Student: The target is the curli assembly protein CsgC from Sphingomonadaceae: MGAMRWMILPLAILSGATPMHAKPKPARPVEAVLTPQGDMDVLTVRGLSPVAVTGSYALRVISGAHAGNQAVQRGRVHLAANQPATFVTLRLTQFQSAELTVQIDGQPGYDQRVTPAR

The starting binder is a nanobody: EVQLVESGGGLVQAGDSLRLSCTASGRTISTPTVAWFRQAPGKEREFVSVIRWSDGDTDYADSVRGRFSISADSAKNTVYLQMNSLKPEDTAVYYCAVAPVVIIDGSSNPNSYSHWGQGTQVTVSS

Folding the sequences together gives this model.
């Protein structure tokens, strides 16, 4: 499982403006990534943050021929600064959708919805 | 709904072998990931072993690798844990657990599993 980095590019250059000493702000340090593999999908929840964070996640997956087939994967988030992590990797047939819910301590929570490309 | 029943626990001496069974009953549903966990008194539930039905891929906690073997009999809806060279440290209640998805990473996390058996006691005396 490869590492992924989050980058926030500084504002450049226009009209001679110098970027302030803004530090990078991770948009969402925990994310779900879908990788198609033939007739199935691989869904990974991974993390990377420029600062250490703690929290939790929940991943709700709907799959199978009938919409009522739901799996929930939950875990703790412990990310050291700049150290990538993989929290869960699933192999799914007939994947329909997933919703990742993330709670980072001291920050508002966020959601990410994942659907197959087709 | 799937129901899981463990069996095969008991009292044995160090060095003995024991085979646990986990049988799924009720409506046959896809349980592509099956794991064994154990919990000793005063400790958190810990991962022992996992099998994935589709390809028979297995994994083990380091503390049991080489001594324990997980296997499956799909005709009987049963997963086995063969425990050889048992040690007093293996004393615990052993639970089987299932997930309705194939778990590649994260199979050692108890929160990855949706259904659990009631457990079977294994006691290994010196």
């Amino acid at each position: 499982m490869g590492a992924m980095r989050w980058m926030i590019l500084p504002l450049a250059i226009l009209s001679g403006a110098t970027p302030m000493h803004a530090k990078p702000k991770p948009a969402r340090p925990v994310e779900a990534v879908l990788t198609p593999q033939g007739d199935m999908d691989v869904l990974t929840v991974r993390g990377l943050s420029p600062v250490a964070v703690t929290g939790s996640y929940a991943l709700r997956v709907i799959s199978g021929a009938h919409a009522g087939n739901q799996a929930v994967q939950r875990g703790r988030v412990h990310l050291a600064a700049n150290q990538p992590a993989t929290f869960v990797t699933l192999r799914l047939t007939q994947f329909q959708s997933a919703e990742l819910t993330v709670q980072i301590d001291g920050q508002p929570g966020y959601d990410q919805r994942v659907t197959p490309a087709r | 709904e799937v129901q899981l029943v463990e069996s095969g626990g008991g009292l044995v001496q160090a060095g003995d072998s024991l085979r646990l069974s986990c049988t799924a009953s009720g409506r046959t549903i896809s349980t592509p990931t099956v794991a064994w966990f154990r919990q000793a008194p005063g400790k958190e539930r810990e991962f022992v072993s996992v099998i994935r039905w589709s390809d028979g891929d297995t994994d083990y906690a380091d503390s049991v690798r080489g001594r324990f073997s997980i296997s499956a009999d799909s005709a009987k809806n049963t997963v086995y844990l063969q425990m050889n060279s048992l040690k007093p440290e293996d004393t615990a209640v052993y639970y089987c657990a299932v997930a309705p998805v194939v778990i590649i990473d994260g199979s050692s996390n108890p929160n990855s599993y949706s259904h659990w058996g009631q457990g079977t006691q294994v006691t290994v005396s010196s």

Numbering sequentially along each chain, how does it sit?

Tutor: Its CDR3 runs alongside a target strand, with binder V102 and I104 making backbone hydrogen bonds to target R91 and T89. Binder V101 and I103 rest against target L90, while CDR2 reaches R91 and the later part of CDR3 meets target Q73 and R74. All structures and outcomes here are computed, not measured, and real binding may differ.

Student: In what direction, if any, would the binder mutations S54->Y, D105->S and N109->T move predicted binding?

Tutor: Sharply downward, with no reliable pose. In the incumbent, our best design so far, S54 hydrogen-bonds to target R91, N109 to the R74 backbone, and D105 to T89 while also touching T86 and V88. Reshaping these polar contacts may be too disruptive, but no single mutation can be blamed.

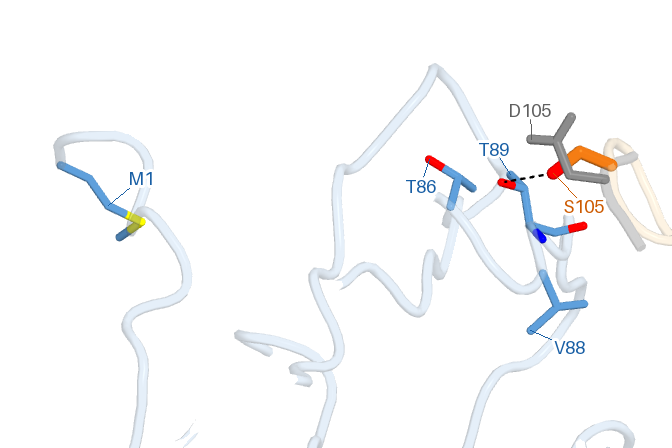
D105->S near target T86, V88 and T89, with the old side chain gray, the new one orange and target residues blue. These views use one predicted model apiece and draw its polar contacts as dashes; only those that persist from model to model count as bonds in the text.

Student: For the G106->Y mutant, which way does predicted binding go?

Tutor: Steeply downward. G106, in CDR3, only grazes target F87, and with tyrosine the model cannot place the binder confidently. The loop may need glycine's small size or flexibility.

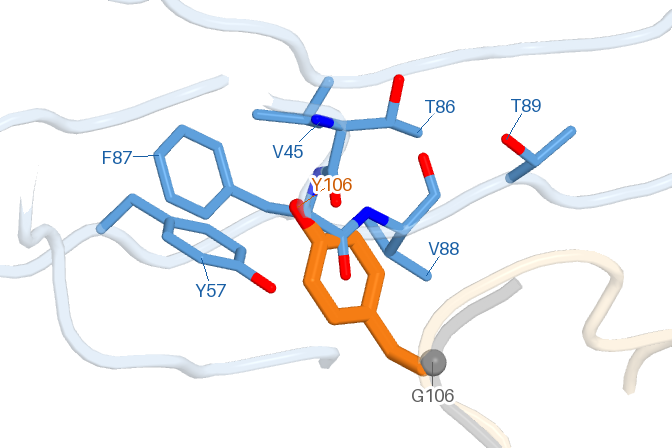
G106->Y overlaid on the incumbent's pose, near target F87 and V88.

Student: Does binding survive A99->I intact?

Tutor: No, it is predicted to weaken. A99, early in CDR3, has no consistent target contact, and the mutant has no dependable pose, so the contacts leave this unexplained.

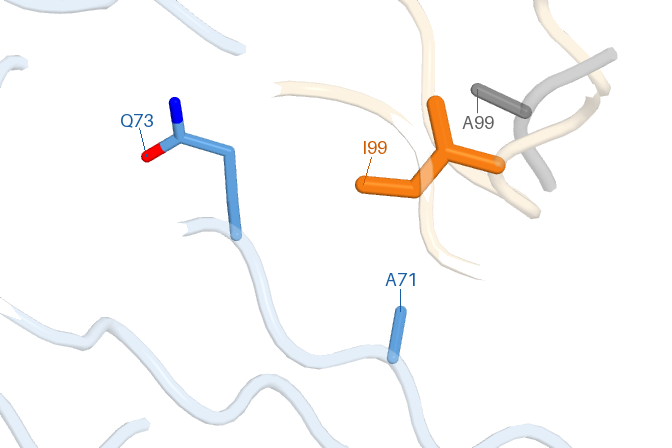
A99->I with target A71 and Q73.

Student: Where would I103->H move binding?

Tutor: Far downward in the prediction, and the pose becomes uncertain. Binder I103 lies against target L90. A polar ring is probably a poor substitute for an aliphatic side chain beside that leucine.

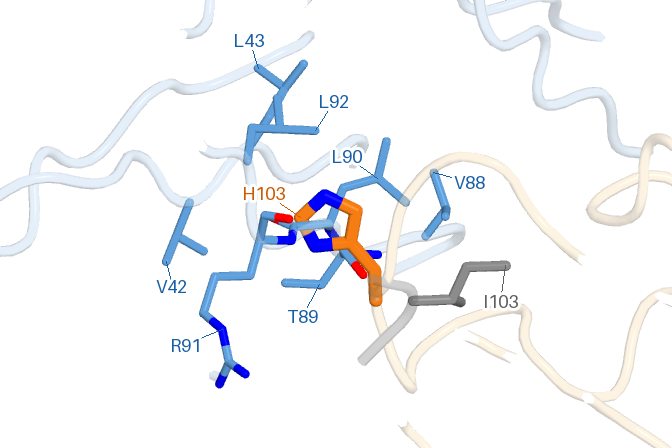
I103->H overlaid on the incumbent's pose, near target V88, L90 and L92.

Student: What direction do you expect for V102->I, G106->I and N111->R together?

Tutor: Downward: predicted binding deteriorates greatly, with no trustworthy pose. Binder V102 pairs with target R91 and touches its side chain, while N111 leans on target R74. An arginine at 111 could repel R74, though replacing the glycine may be damaging enough.

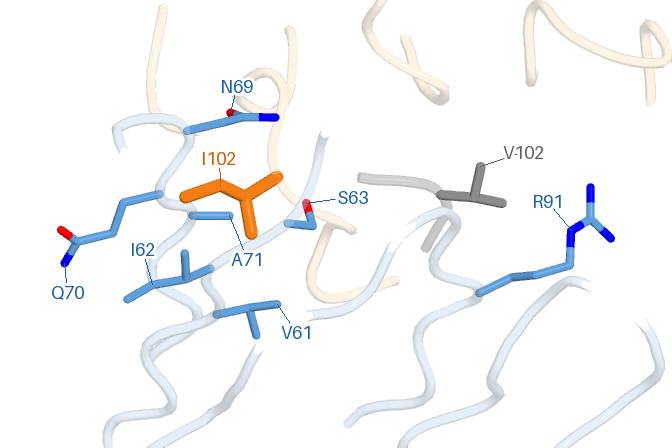
V102->I overlaid on the incumbent's pose, with target V61, A71 and R91.

Student: Does binding withstand D55->Q, I103->L and I104->N?

Tutor: No, it is predicted to weaken severely, and placement is unreliable. Glutamine cannot keep binder D55's salt bridge to target R91. Leucine changes the shape facing L90, and asparagine puts a polar group where I104 lay against T89 and R91. Any of these could contribute.

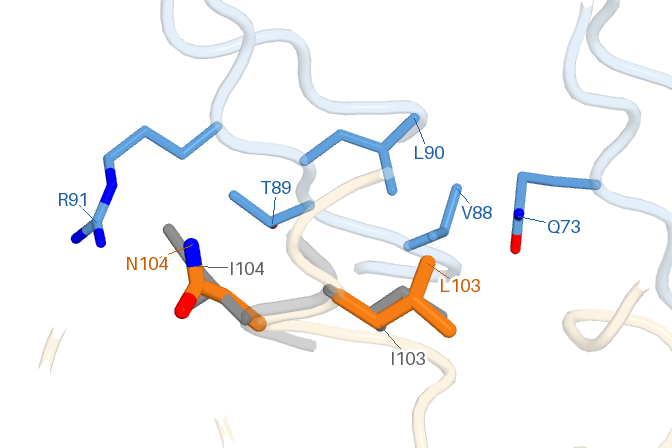
I104->N and I103->L overlaid on the incumbent's pose, beside target T89, L90 and R91.

Student: Which way would D55->L, N109->P and S112->Y shift binding?

Tutor: Strongly downward in the model, which finds no convincing pose. Leucine gives up the R91 salt bridge, proline lacks the amide with which N109 can bond to target R74, and tyrosine is bulky where S112 hydrogen-bonds to target Q73. Their effects cannot be separated.

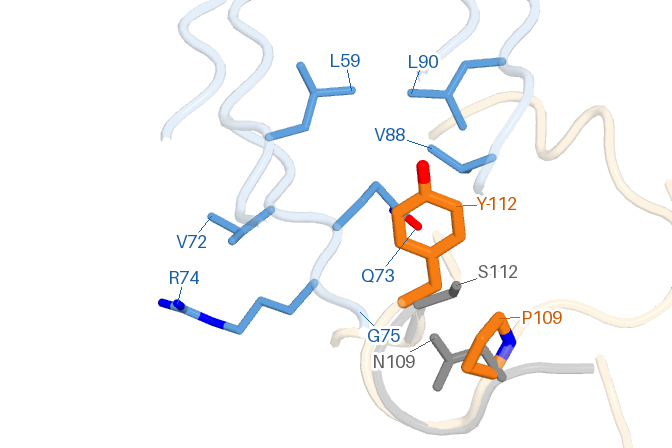
S112->Y and N109->P overlaid on the incumbent's pose, near target Q73, R74 and G75.

Student: And the direction for P100->A, N109->R and S112->L?

Tutor: Downward: expected binding deteriorates badly, and the pose is unresolved. Binder P100 sits against target A71 and may stiffen the loop. Arginine brings positive charge near target R74, and leucine has no hydroxyl to offer Q73. All are plausible costs.

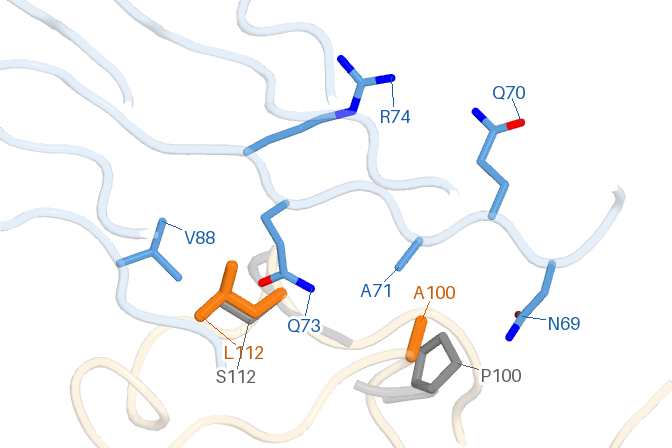
S112->L and P100->A overlaid on the incumbent's pose, with target A71, Q73 and R74.

Student: Does binding come through I104->P, D105->E and N109->Y intact?

Tutor: No, the predicted loss is large, with no firm pose. Binder I104 and D105 both make backbone bonds to target T89. Proline has no backbone NH and suits strands poorly, so it is a likely culprit, although the larger residues at 105 and 109 could also hurt.

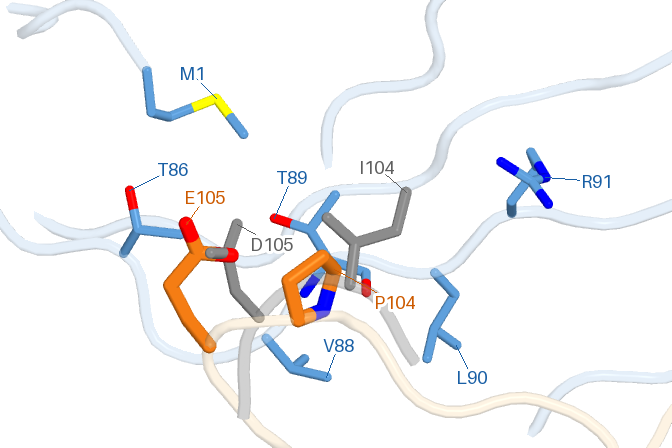
D105->E and I104->P overlaid on the incumbent's pose, near target V88, T89 and R91.

Student: In what direction, if any, would G106->S move binding?

Tutor: Far downward by prediction, again without a secure pose. Glycine's faint contact with target F87 hardly explains that. Since even serine is costly, I infer that the loop needs a backbone shape or tight clearance that glycine allows.

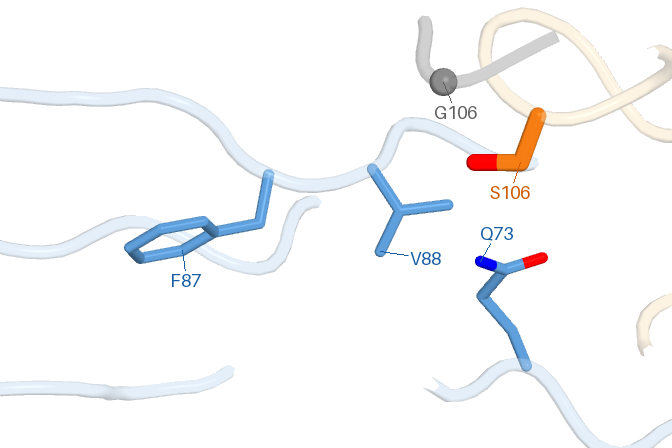
G106->S with target Q73, F87 and V88.

Student: For I104->T, D105->I and G106->V, which way does binding go?

Tutor: Downward: modelled binding deteriorates heavily, and no pose is well supported. This mutant alters both residues paired with target T89 and removes the neighbouring glycine. Losing glycine alone could account for it, so we learn little about the other mutations.

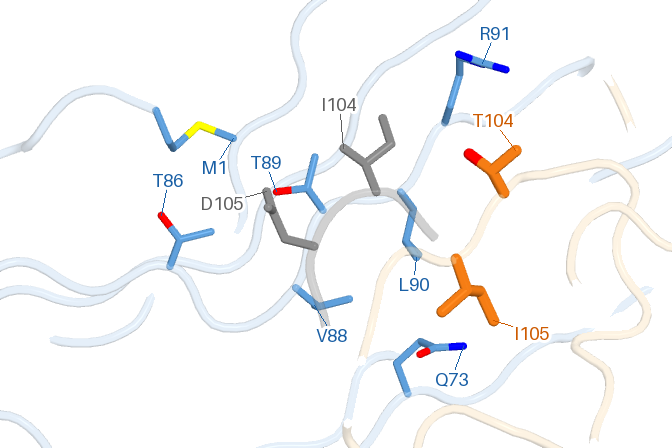
D105->I and I104->T overlaid on the incumbent's pose, near target T86, T89 and R91.

Student: Does binding survive S54->E, I103->V and S112->R?

Tutor: No, it is predicted to fall greatly, leaving the pose in doubt. Glutamate might suit target R91, which S54 bonds to, but valine offers L90 less surface, and arginine replaces the small serine at Q73, next to positive R74. The individual effects are unknown.

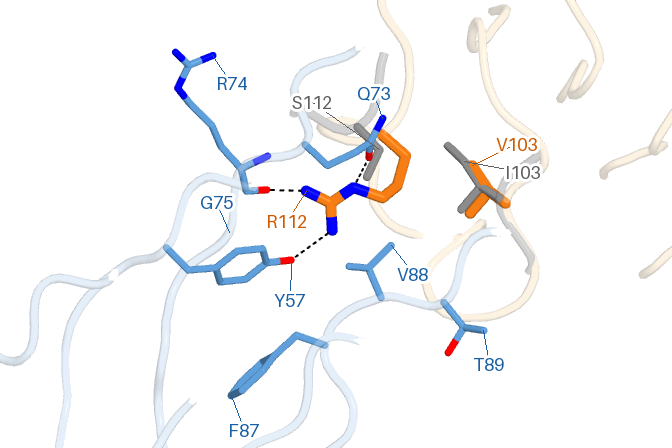
S112->R and I103->V with target Q73, R74 and V88.

Student: Where would V101->L, V102->E and N111->D move binding?

Tutor: Upward in the prediction, making this the new incumbent. Binder L101 keeps target A71 and L90 and trades L92 for V61, a hydrophobic patch suited to leucine. E102 retains the backbone bond and packing with R91 and adds a salt bridge. D111 touches R76 where N111 touched R74. Meanwhile, binder D105 loses its T86 contact and its side-chain bond to T89. Acids facing arginines plausibly help, but the credit belongs to the set.

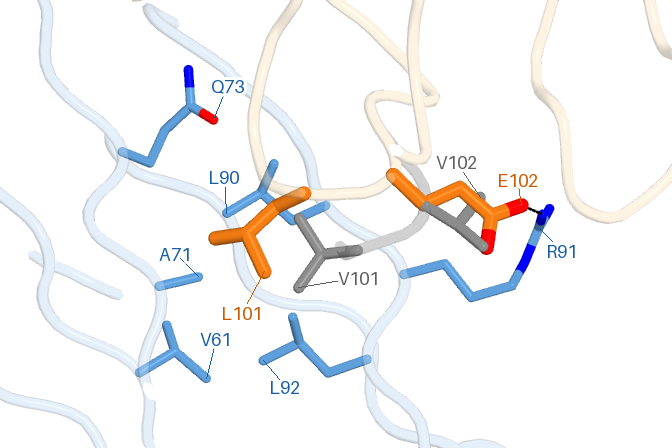
V101->L and V102->E with target V61, A71, L90 and R91.

Student: On this incumbent, what is the direction for A99->I?

Tutor: Upward: predicted binding improves greatly, and the mutation is kept. Alanine only brushes target Q73, whereas isoleucine presses against it, and binder S112 now packs there too. The same mutation hurt the starting design, so its value depends on context. Perhaps the three retained changes position the loop so that isoleucine fits.

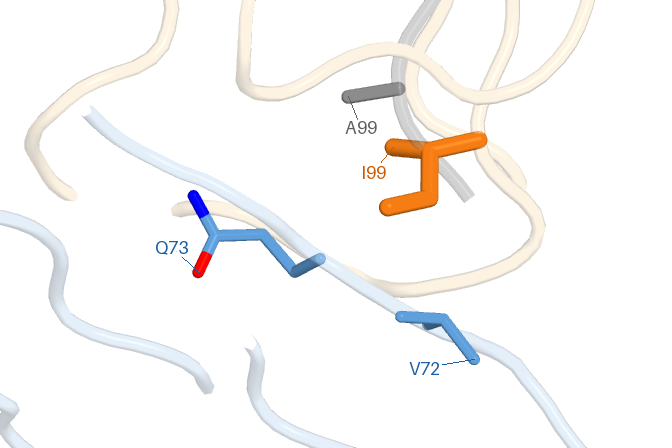
A99->I beside target V72 and Q73.

Student: Does binding stay intact with I104->T?

Tutor: No, it is predicted to weaken drastically, with no credible pose. Binder I104 bonds to the target T89 backbone and covers T89 and the stem of R91. Threonine is also branched and strand-friendly, so the loss probably reflects its smaller, more polar side chain.

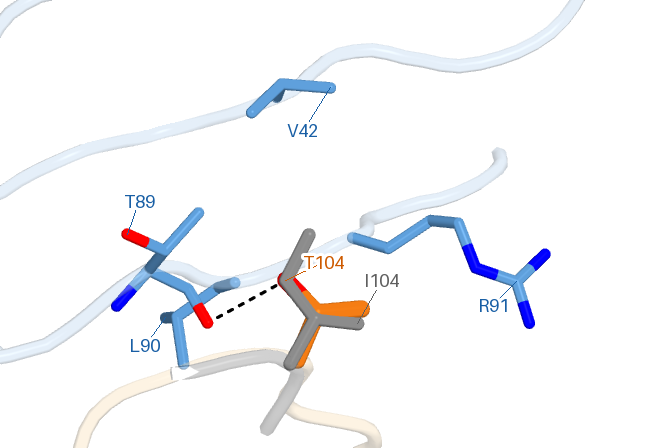
I104->T with target V42, T89, L90 and R91.

Student: Which way would P32->F, P100->Y and D105->I move binding?

Tutor: Upward in the model, and all three are carried forward. Binder position 32, in CDR1, has no lasting target contact before or after. Y100 exchanges proline's contact with target A71 for a backbone hydrogen bond to N69. I105 keeps the backbone bond to T89 and adds packing against it, as suits a branched, strand-favoring residue. None is isolated, but D105->I is evidently tolerated with I104 and G106 in place.

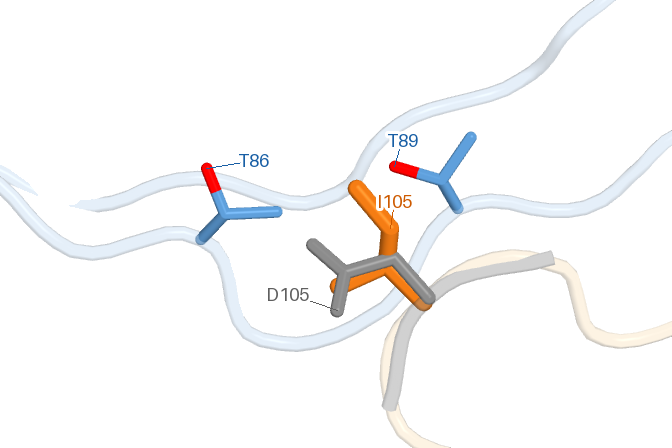
D105->I beside target T86 and T89.

Student: Which design is best overall?

Tutor: That last mutant, with predicted binding far better than the start and a confidently modelled interface. It carries P32->F, A99->I, P100->Y, V101->L, V102->E, D105->I and N111->D.

Its sequence is: EVQLVESGGGLVQAGDSLRLSCTASGRTISTFTVAWFRQAPGKEREFVSVIRWSDGDTDYADSVRGRFSISADSAKNTVYLQMNSLKPEDTAVYYCAVIYLEIIIGSSNPDSYSHWGQGTQVTVSS

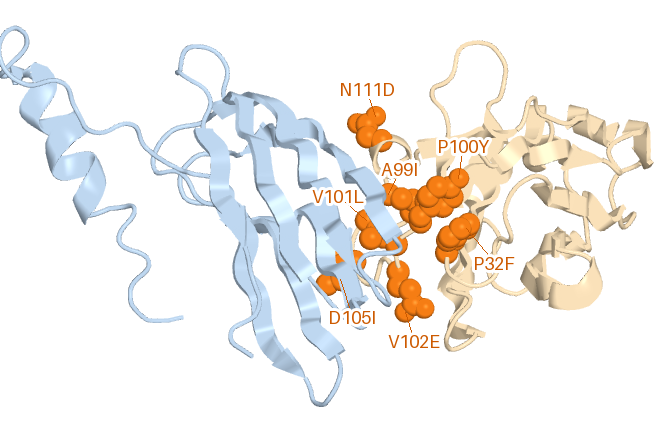
The final complex, with the target pale blue, the binder pale orange and side chains that differ from the start as orange spheres.

Student: What does this target want from a binder?

Tutor: The predictions favor a CDR3 that pairs with the target strand, through backbone bonds from binder 102 to R91 and from 104 and 105 to T89. They favor aliphatic side chains along it: L101 against target V61, A71 and L90, I103 against L90, and I104 and I105 against T89. Acidic binder D55 and E102 meet target R91. Binder S112 and I99 engage Q73, though I99 helps only in the remodelled loop, and binder R27 and the Y100 backbone hydrogen-bond to target N69.

The clearest things to avoid are replacing G106, putting histidine at 103 and putting threonine at 104. Bulky residues at 112, arginines near target R74 and loss of D55's charge also look unfavorable, but that evidence comes only from combined mutations.